# Mutating a minibinder against Chlamydiota FAD synthase

The site on FAD synthase from Chlamydiota is chemically mixed. Phenylalanines and leucines lie among arginines, aspartates and glycines, many of them in loops, so a binder has to cover nonpolar surface while accommodating the charges and backbone groups beside it. The starting design is a 63-residue minibinder with two helices and a short C-terminal tail.

Target sequence: MPSRTALTIGFFDGVHLGHQDLIRHARARAGSKGTVVAVTFTRHPSLLFKRDSSLFVIYPFEKKLSLLKEAGCDRVLALEFNAKLAELSPKAFLLRILEEIPFSYLILGQGACFGKERRGDENEIKALQKELSFVVEYLPRLTQDGVKISSGVIRSLILQKEFEKASALLGRPYC

Starting binder: MEKSEYEIFEEMEKIIQRLYEILEELEREFEGDEEEAEEIEELKLELLILANELLDWWENRNF

Backbone model:
């Protein structure tokens, strides 16, 4: 049987429990012999990525990469997020990825949008499945105690020095 | 002359970073003044909260 590639896309800041759930589902679709790919983003390192760039992110980029691989990704495709990438239509964005890595499955969180002006909602991406030969699946967002697990919540907890709570949402000790 | 959401996000991020740098400069200048140092620390925290809200807004619009 041909190998299967399952893709998941996001910023993955923190590689928290919600991210880990997406990756586990991507592994289930790829199987033990298939390939799991995380597509993530870098930004231009000039003014925005000083030594203190942690002000906006949970971990430095290299730590994020290692955590994605530990969570079960075989490959990480890191794209520079810039004005040119932001202007792509949803279809053009997926085609850009297909040129680098053919994939059969796309695993996203519920409510995920991408592409210019958020045109890549669930309906738009599902409409591309036949044309681009992939299956997309949308997973419910994980919650803990009624609160969605998100990078923003975790960054807020870290700012408030609530490190035990942040660690719980990350699924690992913070710091 | 409409700016894209990405251009707006970038401009806001640059402003926030510049303000944070100014606060750090002020913190060094008022080193040893406990009342002023505490006020600067509160402003730095408020600015970090704003930065997190901006980043969270951007993330929710793009994945």
């Amino acid at each position: 049987m041909p190998s299967r590639t399952a893709l998941t896309i996001g910023f993955f800041d923190g590689v928290h429990l919600g991210h880990q759930d997406l990756i586990r589902h991507a592994r289930a679709r790829a199987g033990s012999k298939g390939t799991v790919v995380a597509v993530t983003f870098t930004r231009h390192p000039s003014l925005l990525f000083k030594r203190d760039s942690s002000l906006f992110v949970i971990y430095p980029f290299e730590k994020k990469l290692s955590l994605l691989k530990e969570a079960g990704c075989d490959r990480v495709l890191a794209l520079e997020f810039n004005a040119k990438l932001a202007e792509l239509s949803p279809k053009a964005f997926l085609l850009r990825i297909l040129e680098e890595i053919p994939f059969s499955y796309l695993i996203l969180g519920q409510g995920a949008c991408f592409g210019k002006e958020r045109r890549g909602d669930e309906n738009e991406i599902k409409a591309l499945q036949k044309e681009l030969s992939f299956v997309v699946e949308y997973l419910p967002r994980l919650t803990q105690d009624g609160v969605k697990i998100s990078s923003g919540v975790i960054r807020s907890l870290i700012l408030q020095k609530e490190f035990e709570k942040a660690s719980a949402l990350l699924g690992r000790p913070y710091c | 002359m409409e700016k894209s959401e990405y251009e707006i996000f970038e401009e806001m991020e640059k402003i926030i970073q510049r303000l944070y740098e100014i606060l750090e400069e002020l913190e060094r200048e008022f080193e040893g003044d406990e009342e002023e140092a505490e006020e600067i620390e509160e402003l730095k925290l408020e600015l970090l909260i704003l930065a997190n809200e901006l980043l969270d807004w951007w993330e929710n619009r793009n994945f």

All structures and outcomes here reflect how a computer model sees the interface, and none is a laboratory measurement.

At the start, the binder's first helix runs past target A86, L48 and L55, while its second lies against target F56, R155 and L159. In the tail, binder F63 sits among target I9, F41, F93 and F114. Each variant is built from and compared with the reference, the best design so far.

## L48->I

Changing binder L48, in the second helix, to isoleucine gives a predicted loss. Both side chains rest against target L55 and L159, so the contacts do not explain the difference. Isoleucine branches closer to the backbone and may fit this helical position less comfortably. The starting design remains the reference.

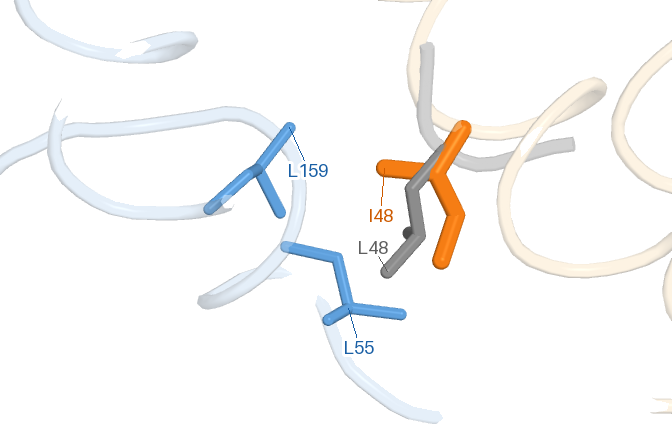
L48->I beside target L55 and L159, with the old side chain gray, the new one orange and target residues blue. Throughout, dashed lines are the polar contacts of just the one model drawn; the text goes by what most predictions agree on, which may be fewer bonds.

## Q17->N, Y20->D and E59->G

Combining Q17->N and Y20->D in the first helix with E59->G in the second causes a large predicted loss. The variant cannot be placed reliably on the target. In the reference, binder Q17 hydrogen-bonds to the backbone of target L48, binder Y20 lies against target L55, and binder E59 forms a salt bridge with target R155. All three replacements are smaller and less favorable in a helix, so any could contribute. None is kept.

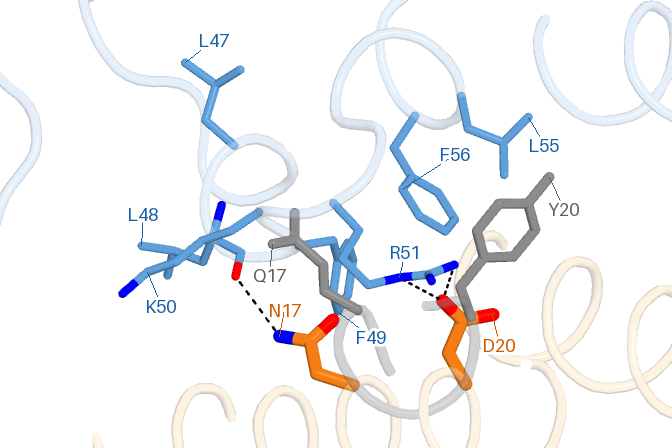
Q17->N and Y20->D, with target L48, F49, L55 and F56.

## I49->L

I49->L, in the second helix, brings a predicted gain. The isoleucine only grazes target L159, whereas leucine settles against S156, L159 and Q160 of that target helix. Binder L45 also reaches target L159, although binder L48 and W58 let go of target L55 and F11, respectively. Branching farther from the backbone probably puts the nonpolar bulk where the target can meet it. This variant becomes the reference.

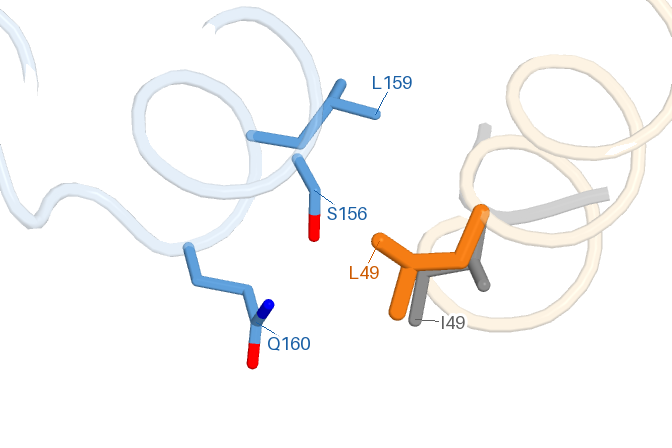
I49->L beside target S156, L159 and Q160.

## N60->Y

A predicted loss follows N60->Y, near the end of the second helix. The asparagine's backbone hydrogen-bonds to target R118, while the tyrosine lies against target R141 instead. That exchange may be a poor one, although contacts also shift around binder Q17, L48 and N52. The reference keeps asparagine.

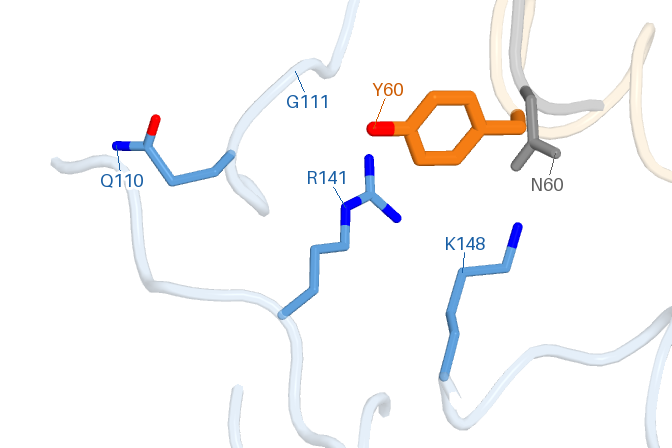
N60->Y with target Q110, G111, R141 and K148.

## Y6->L, D56->H and W58->L

Together, Y6->L in the first helix and D56->H and W58->L in the second produce a predicted loss. Binder L6 retains target F81, N82 and A83 but falls short of A86. Position 56 touches target G152 either way, and position 58 trades target F81 for P45. Shrinking the aromatic side chains around target F81 is a plausible cause, but this variant isolates neither, and it is dropped.

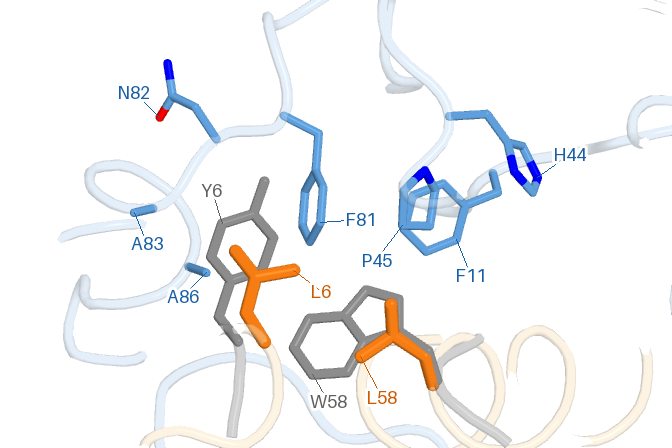
Y6->L and W58->L, with target P45, F81, N82, A83 and A86.

## D56->W and N62->H

Pairing D56->W in the second helix with N62->H in the tail leads to a large predicted loss. Tryptophan touches target G152 just as aspartate does. Histidine still brushes target C113, F114 and G115, but lacks the asparagine's faint contacts with target F11, F81 and R118. Such small changes do not account for the size of the loss, and both mutations are discarded.

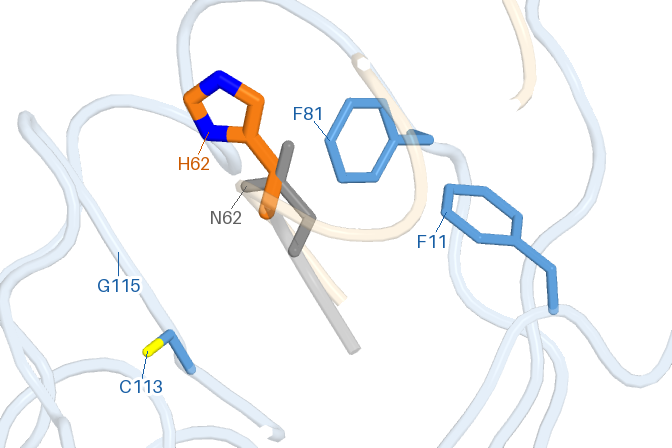
N62->H near target F11, F81, C113 and G115.

## E13->M and N62->Y

E13->M in the first helix and N62->Y in the tail yield a predicted gain. Binder E13 only skims target S46 and L48, and the methionine finds no stable partner. The tyrosine, however, replaces glancing contacts with packing against target F81, A86 and G115. Elsewhere, binder Q17 moves from target L48 to F49. A ring filling space beside target F81 is the likelier explanation, though the mutations are not tested separately. Both enter the reference.

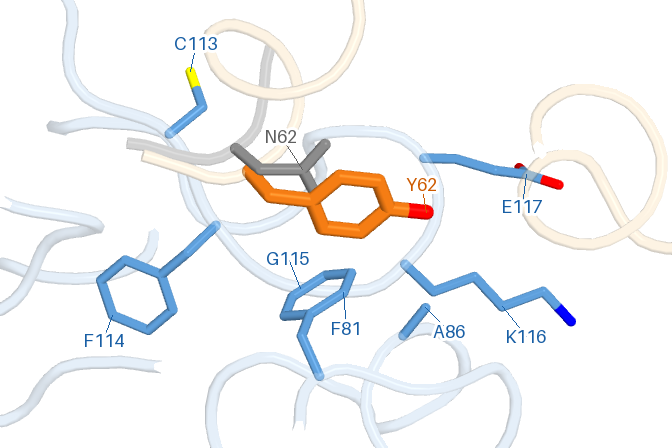
N62->Y among target F81, A86, F114 and G115.

## E7->D and Y62->A

With E7->D in the first helix and Y62->A in the tail, the result is a predicted loss. Position 7 goes from no lasting contact to a faint one with target A83. Alanine at 62 still touches target F81 but no longer reaches A86 or G115, which supports the idea that the ring's bulk is useful. The reference is unchanged.

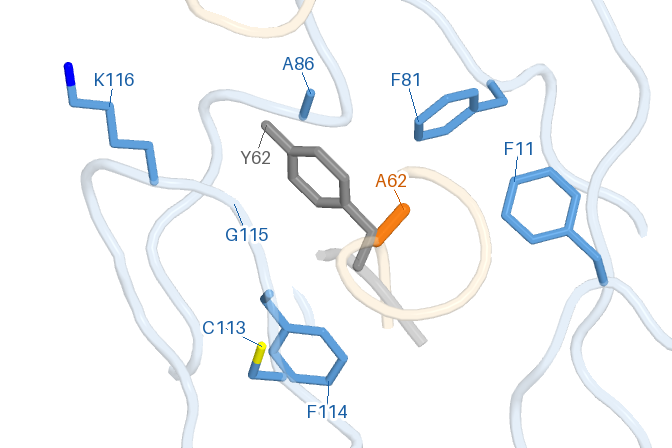
Y62->A with target F81, A86, F114 and G115.

## Y6->E and Y62->F

The prediction holds about level for Y6->E in the first helix plus Y62->F in the tail. Glutamate gives up the tyrosine's packing on target F81, N82, A83 and A86, while binder F62 keeps target F81 and A86 and loses G115. Unless the effects cancel, both the ring at 6 and the hydroxyl at 62 appear dispensable. The reference retains both tyrosines.

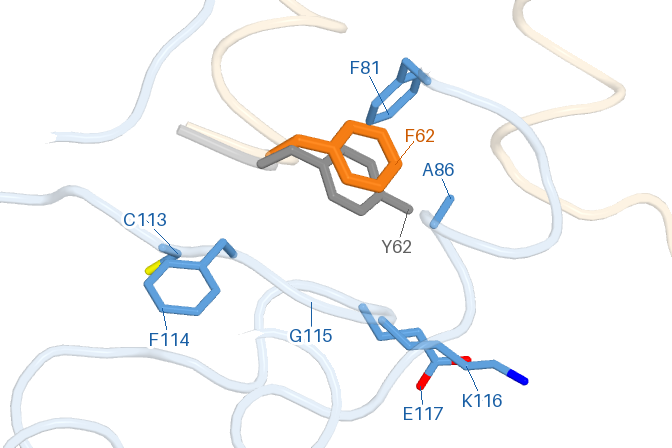
Y62->F beside target F81, A86 and G115.

## Q17->L and L49->V

Q17->L in the first helix with L49->V in the second comes out as a predicted loss. Binder L17 adds target L47 and F56 to the existing contact with F49. Valine at 49, however, loses target S156 and Q160 and scarcely reaches L159, which binder L45 also releases. Poorer coverage of that target helix may outweigh the new packing, and neither mutation is carried forward.

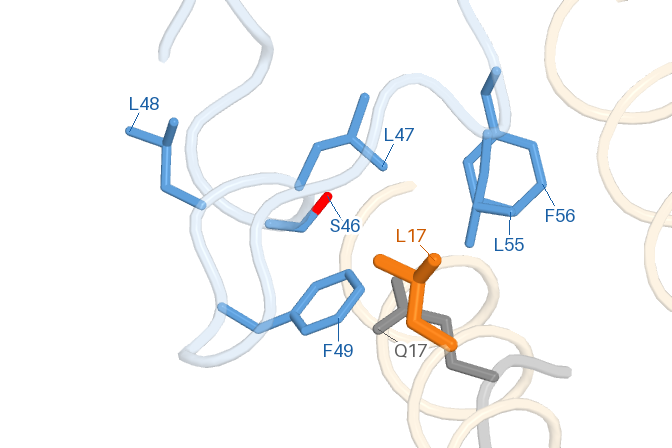
Q17->L with target L47, F49, L55 and F56.

## Q17->I

On its own, Q17->I in the first helix makes no clear predicted difference. Isoleucine keeps target F49 and adds L47, and binder M13, K14 and Y20 pick up contacts too. Meanwhile the salt bridge from binder E24 to target R51 disappears, along with some second-helix packing. These changes may offset one another, and the reference stays as it is.

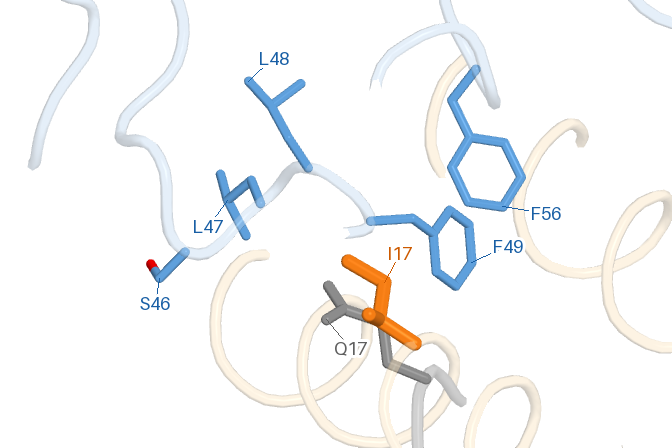
Q17->I near target L47, F49 and F56.

## R28->M

R28->M, late in the first helix, is neutral in the prediction. It removes a positive charge from beside target R51, but the methionine makes no lasting contact of its own. The repulsion may cost little because both arginines are flexible enough to turn toward water. The mutation is not kept.

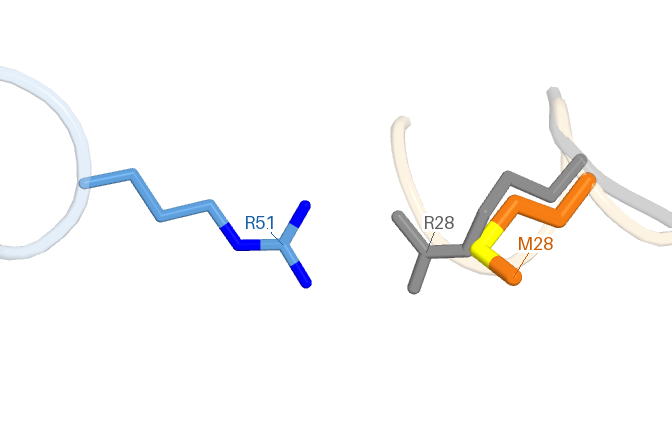
R28->M and target R51.

## Y6->F and L48->K

The variant carrying Y6->F in the first helix and L48->K in the second shows a predicted loss. Phenylalanine preserves the tyrosine's packing partners. Lysine retains target L55 and L159 but loses F49 and F56, and binder L45 comes away from target L159. A charge in this nonpolar patch is the more likely cause, since burying it means stripping away its water. The reference stands.

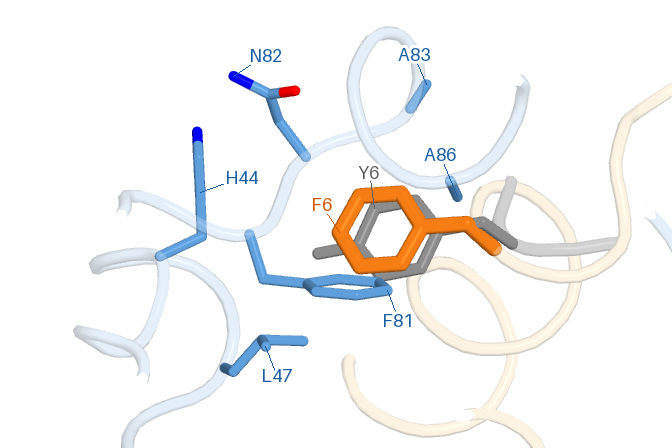
Y6->F beside target F81, N82, A83 and A86.

## E10->L, L48->F and N52->L

A large predicted loss results from E10->L in the first helix with L48->F and N52->L in the second. No dependable bound arrangement emerges, so only the reference offers clues. There, binder E10 grazes target L47, binder L48 sits among target F49, L55, F56 and L159, and binder N52 hydrogen-bonds to target R155 and the backbone of G152. Leucine cannot replace an amide's hydrogen bonds, and phenylalanine may crowd the patch, but the cause is unresolved. All three are dropped.

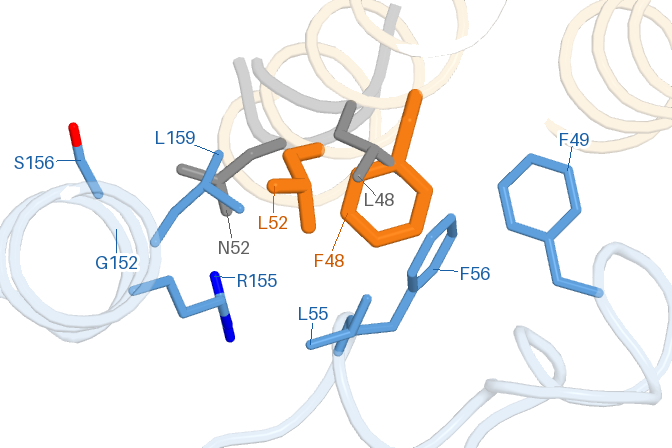
L48->F and N52->L, with target F49, F56, G152, R155 and L159.

## E24->D and L48->T

Introducing E24->D in the first helix and L48->T in the second gives a predicted loss. Aspartate preserves the salt bridge to target R51. Threonine keeps only target L159, losing F49, L55 and F56, and binder N52 loses its hydrogen bond to target G152. A short, polar side chain probably leaves this patch underfilled. The reference keeps E24 and L48.

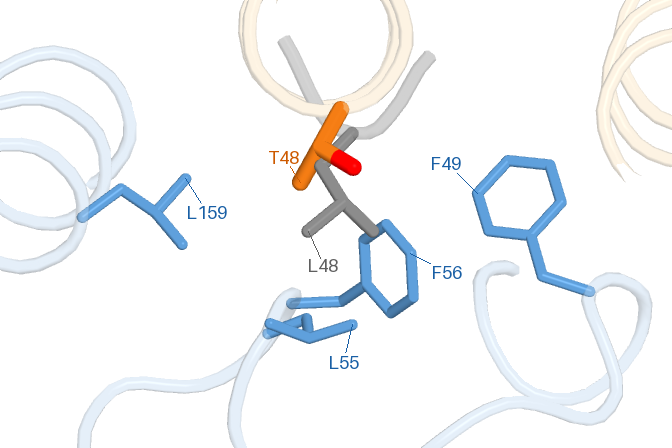
L48->T with target F49, L55, F56 and L159.

## D56->H

Little changes in the prediction when D56->H is made alone in the second helix. Either residue rests against target G152, and binder Y6 adds a contact with target L47. The negative charge thus seems unnecessary, and the earlier loss involving this histidine more likely arises from its companion mutations. Aspartate stays in the reference.

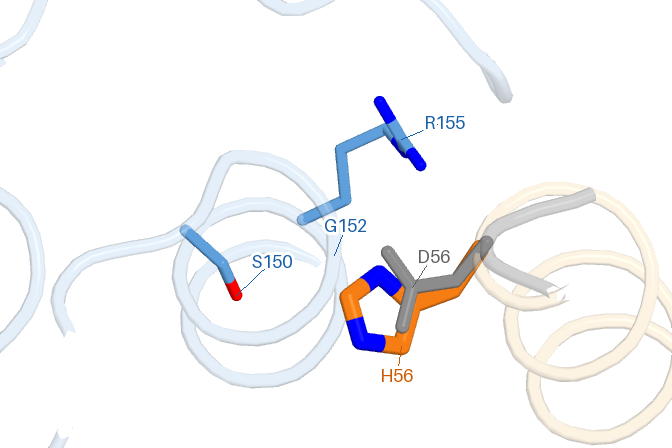
D56->H beside target S150, G152 and R155.

## Q17->I, E21->Y and A51->G

Q17->I and E21->Y in the first helix, joined by A51->G in the second, deliver a predicted gain. Binder E21 has no stable partner, whereas the tyrosine lies against target R51 and L55 and hydrogen-bonds to the backbone of target D52. Binder I17 keeps target F49 and adds F56. Glycine at 51 largely gives up target F56, which binder M13 now reaches, and the salt bridge from binder E24 to target R51 is lost.

Since Q17->I alone is neutral, the gain appears to need at least one of the other mutations. The tyrosine's new contacts are a plausible source, though glycine may also make room around target F56. All three are carried into the reference.

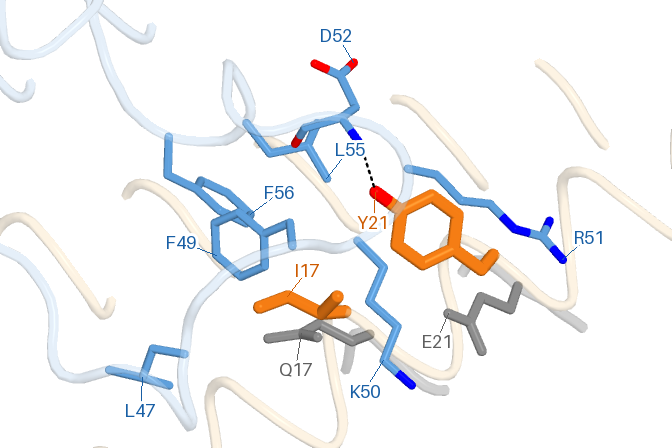
Q17->I and E21->Y, with target F49, R51, D52, L55 and F56.

## F9->Y and E31->S

F9->Y in the first helix and E31->S in the connecting loop leave the prediction essentially where it is. Neither position holds a contact with the target before or after, which fits the lack of effect. Neither mutation is adopted.

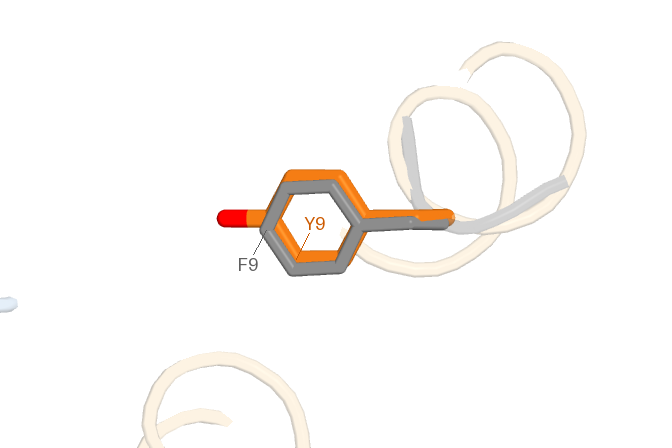
F9->Y, with no target residue close enough to be drawn.

## L19->M

Neither a predicted gain nor a loss comes from L19->M in the first helix. Leucine and methionine are similarly sized nonpolar residues, and neither engages the target steadily here. The reference keeps leucine.

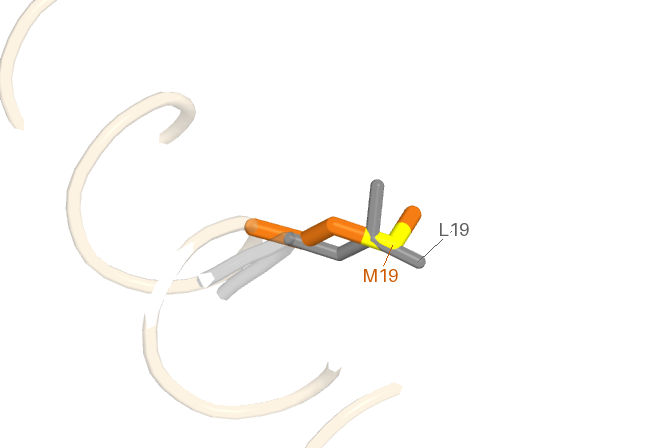
L19->M, with no target residue within drawing distance.

## The resulting design

The best design overall carries E13->M, Q17->I, E21->Y, I49->L, A51->G and N62->Y. It shows a large predicted gain over the start, and its interface is modelled with confidence.

Final binder: MEKSEYEIFEEMMKIIIRLYYILEELEREFEGDEEEAEEIEELKLELLLLGNELLDWWENRYF

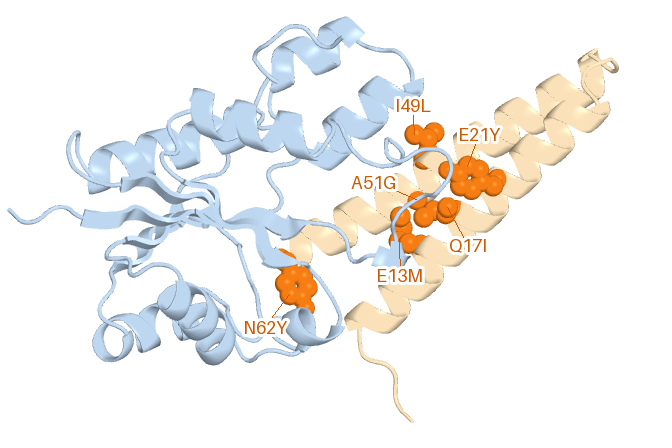
The whole final complex, with the target pale blue, the binder pale orange and side chains that differ from the start as orange spheres.

## What this target wants from a binder

The predictions favor leucines at binder positions 48 and 49, covering the surface from target F56 to L159 and Q160. Shape matters here, since isoleucine alone does worse at either position. They also favor tyrosine or phenylalanine at binder 62, beside target F81, and the combination of binder I17, Y21 and G51 along the target stretch from F49 to F56, although those preferences rest on grouped mutations.

The best model also retains binder N52 hydrogen-bonded to target G152 and R155, binder E59 paired with target R155, and binder W58 against target F81. Each is replaced only within a losing combination, so their individual importance is inferred. Binder F63 stays in its largely aromatic pocket but is never varied.

The predictions argue against shortening binder 49, putting charged or polar residues at 48, or placing tyrosine at 60. The large losses also advise caution with tryptophan at 56 paired with histidine at 62, and with replacing several interface side chains in ways that remove their hydrogen bonds or salt bridges. Conservative mutations away from the interface offer no predicted benefit.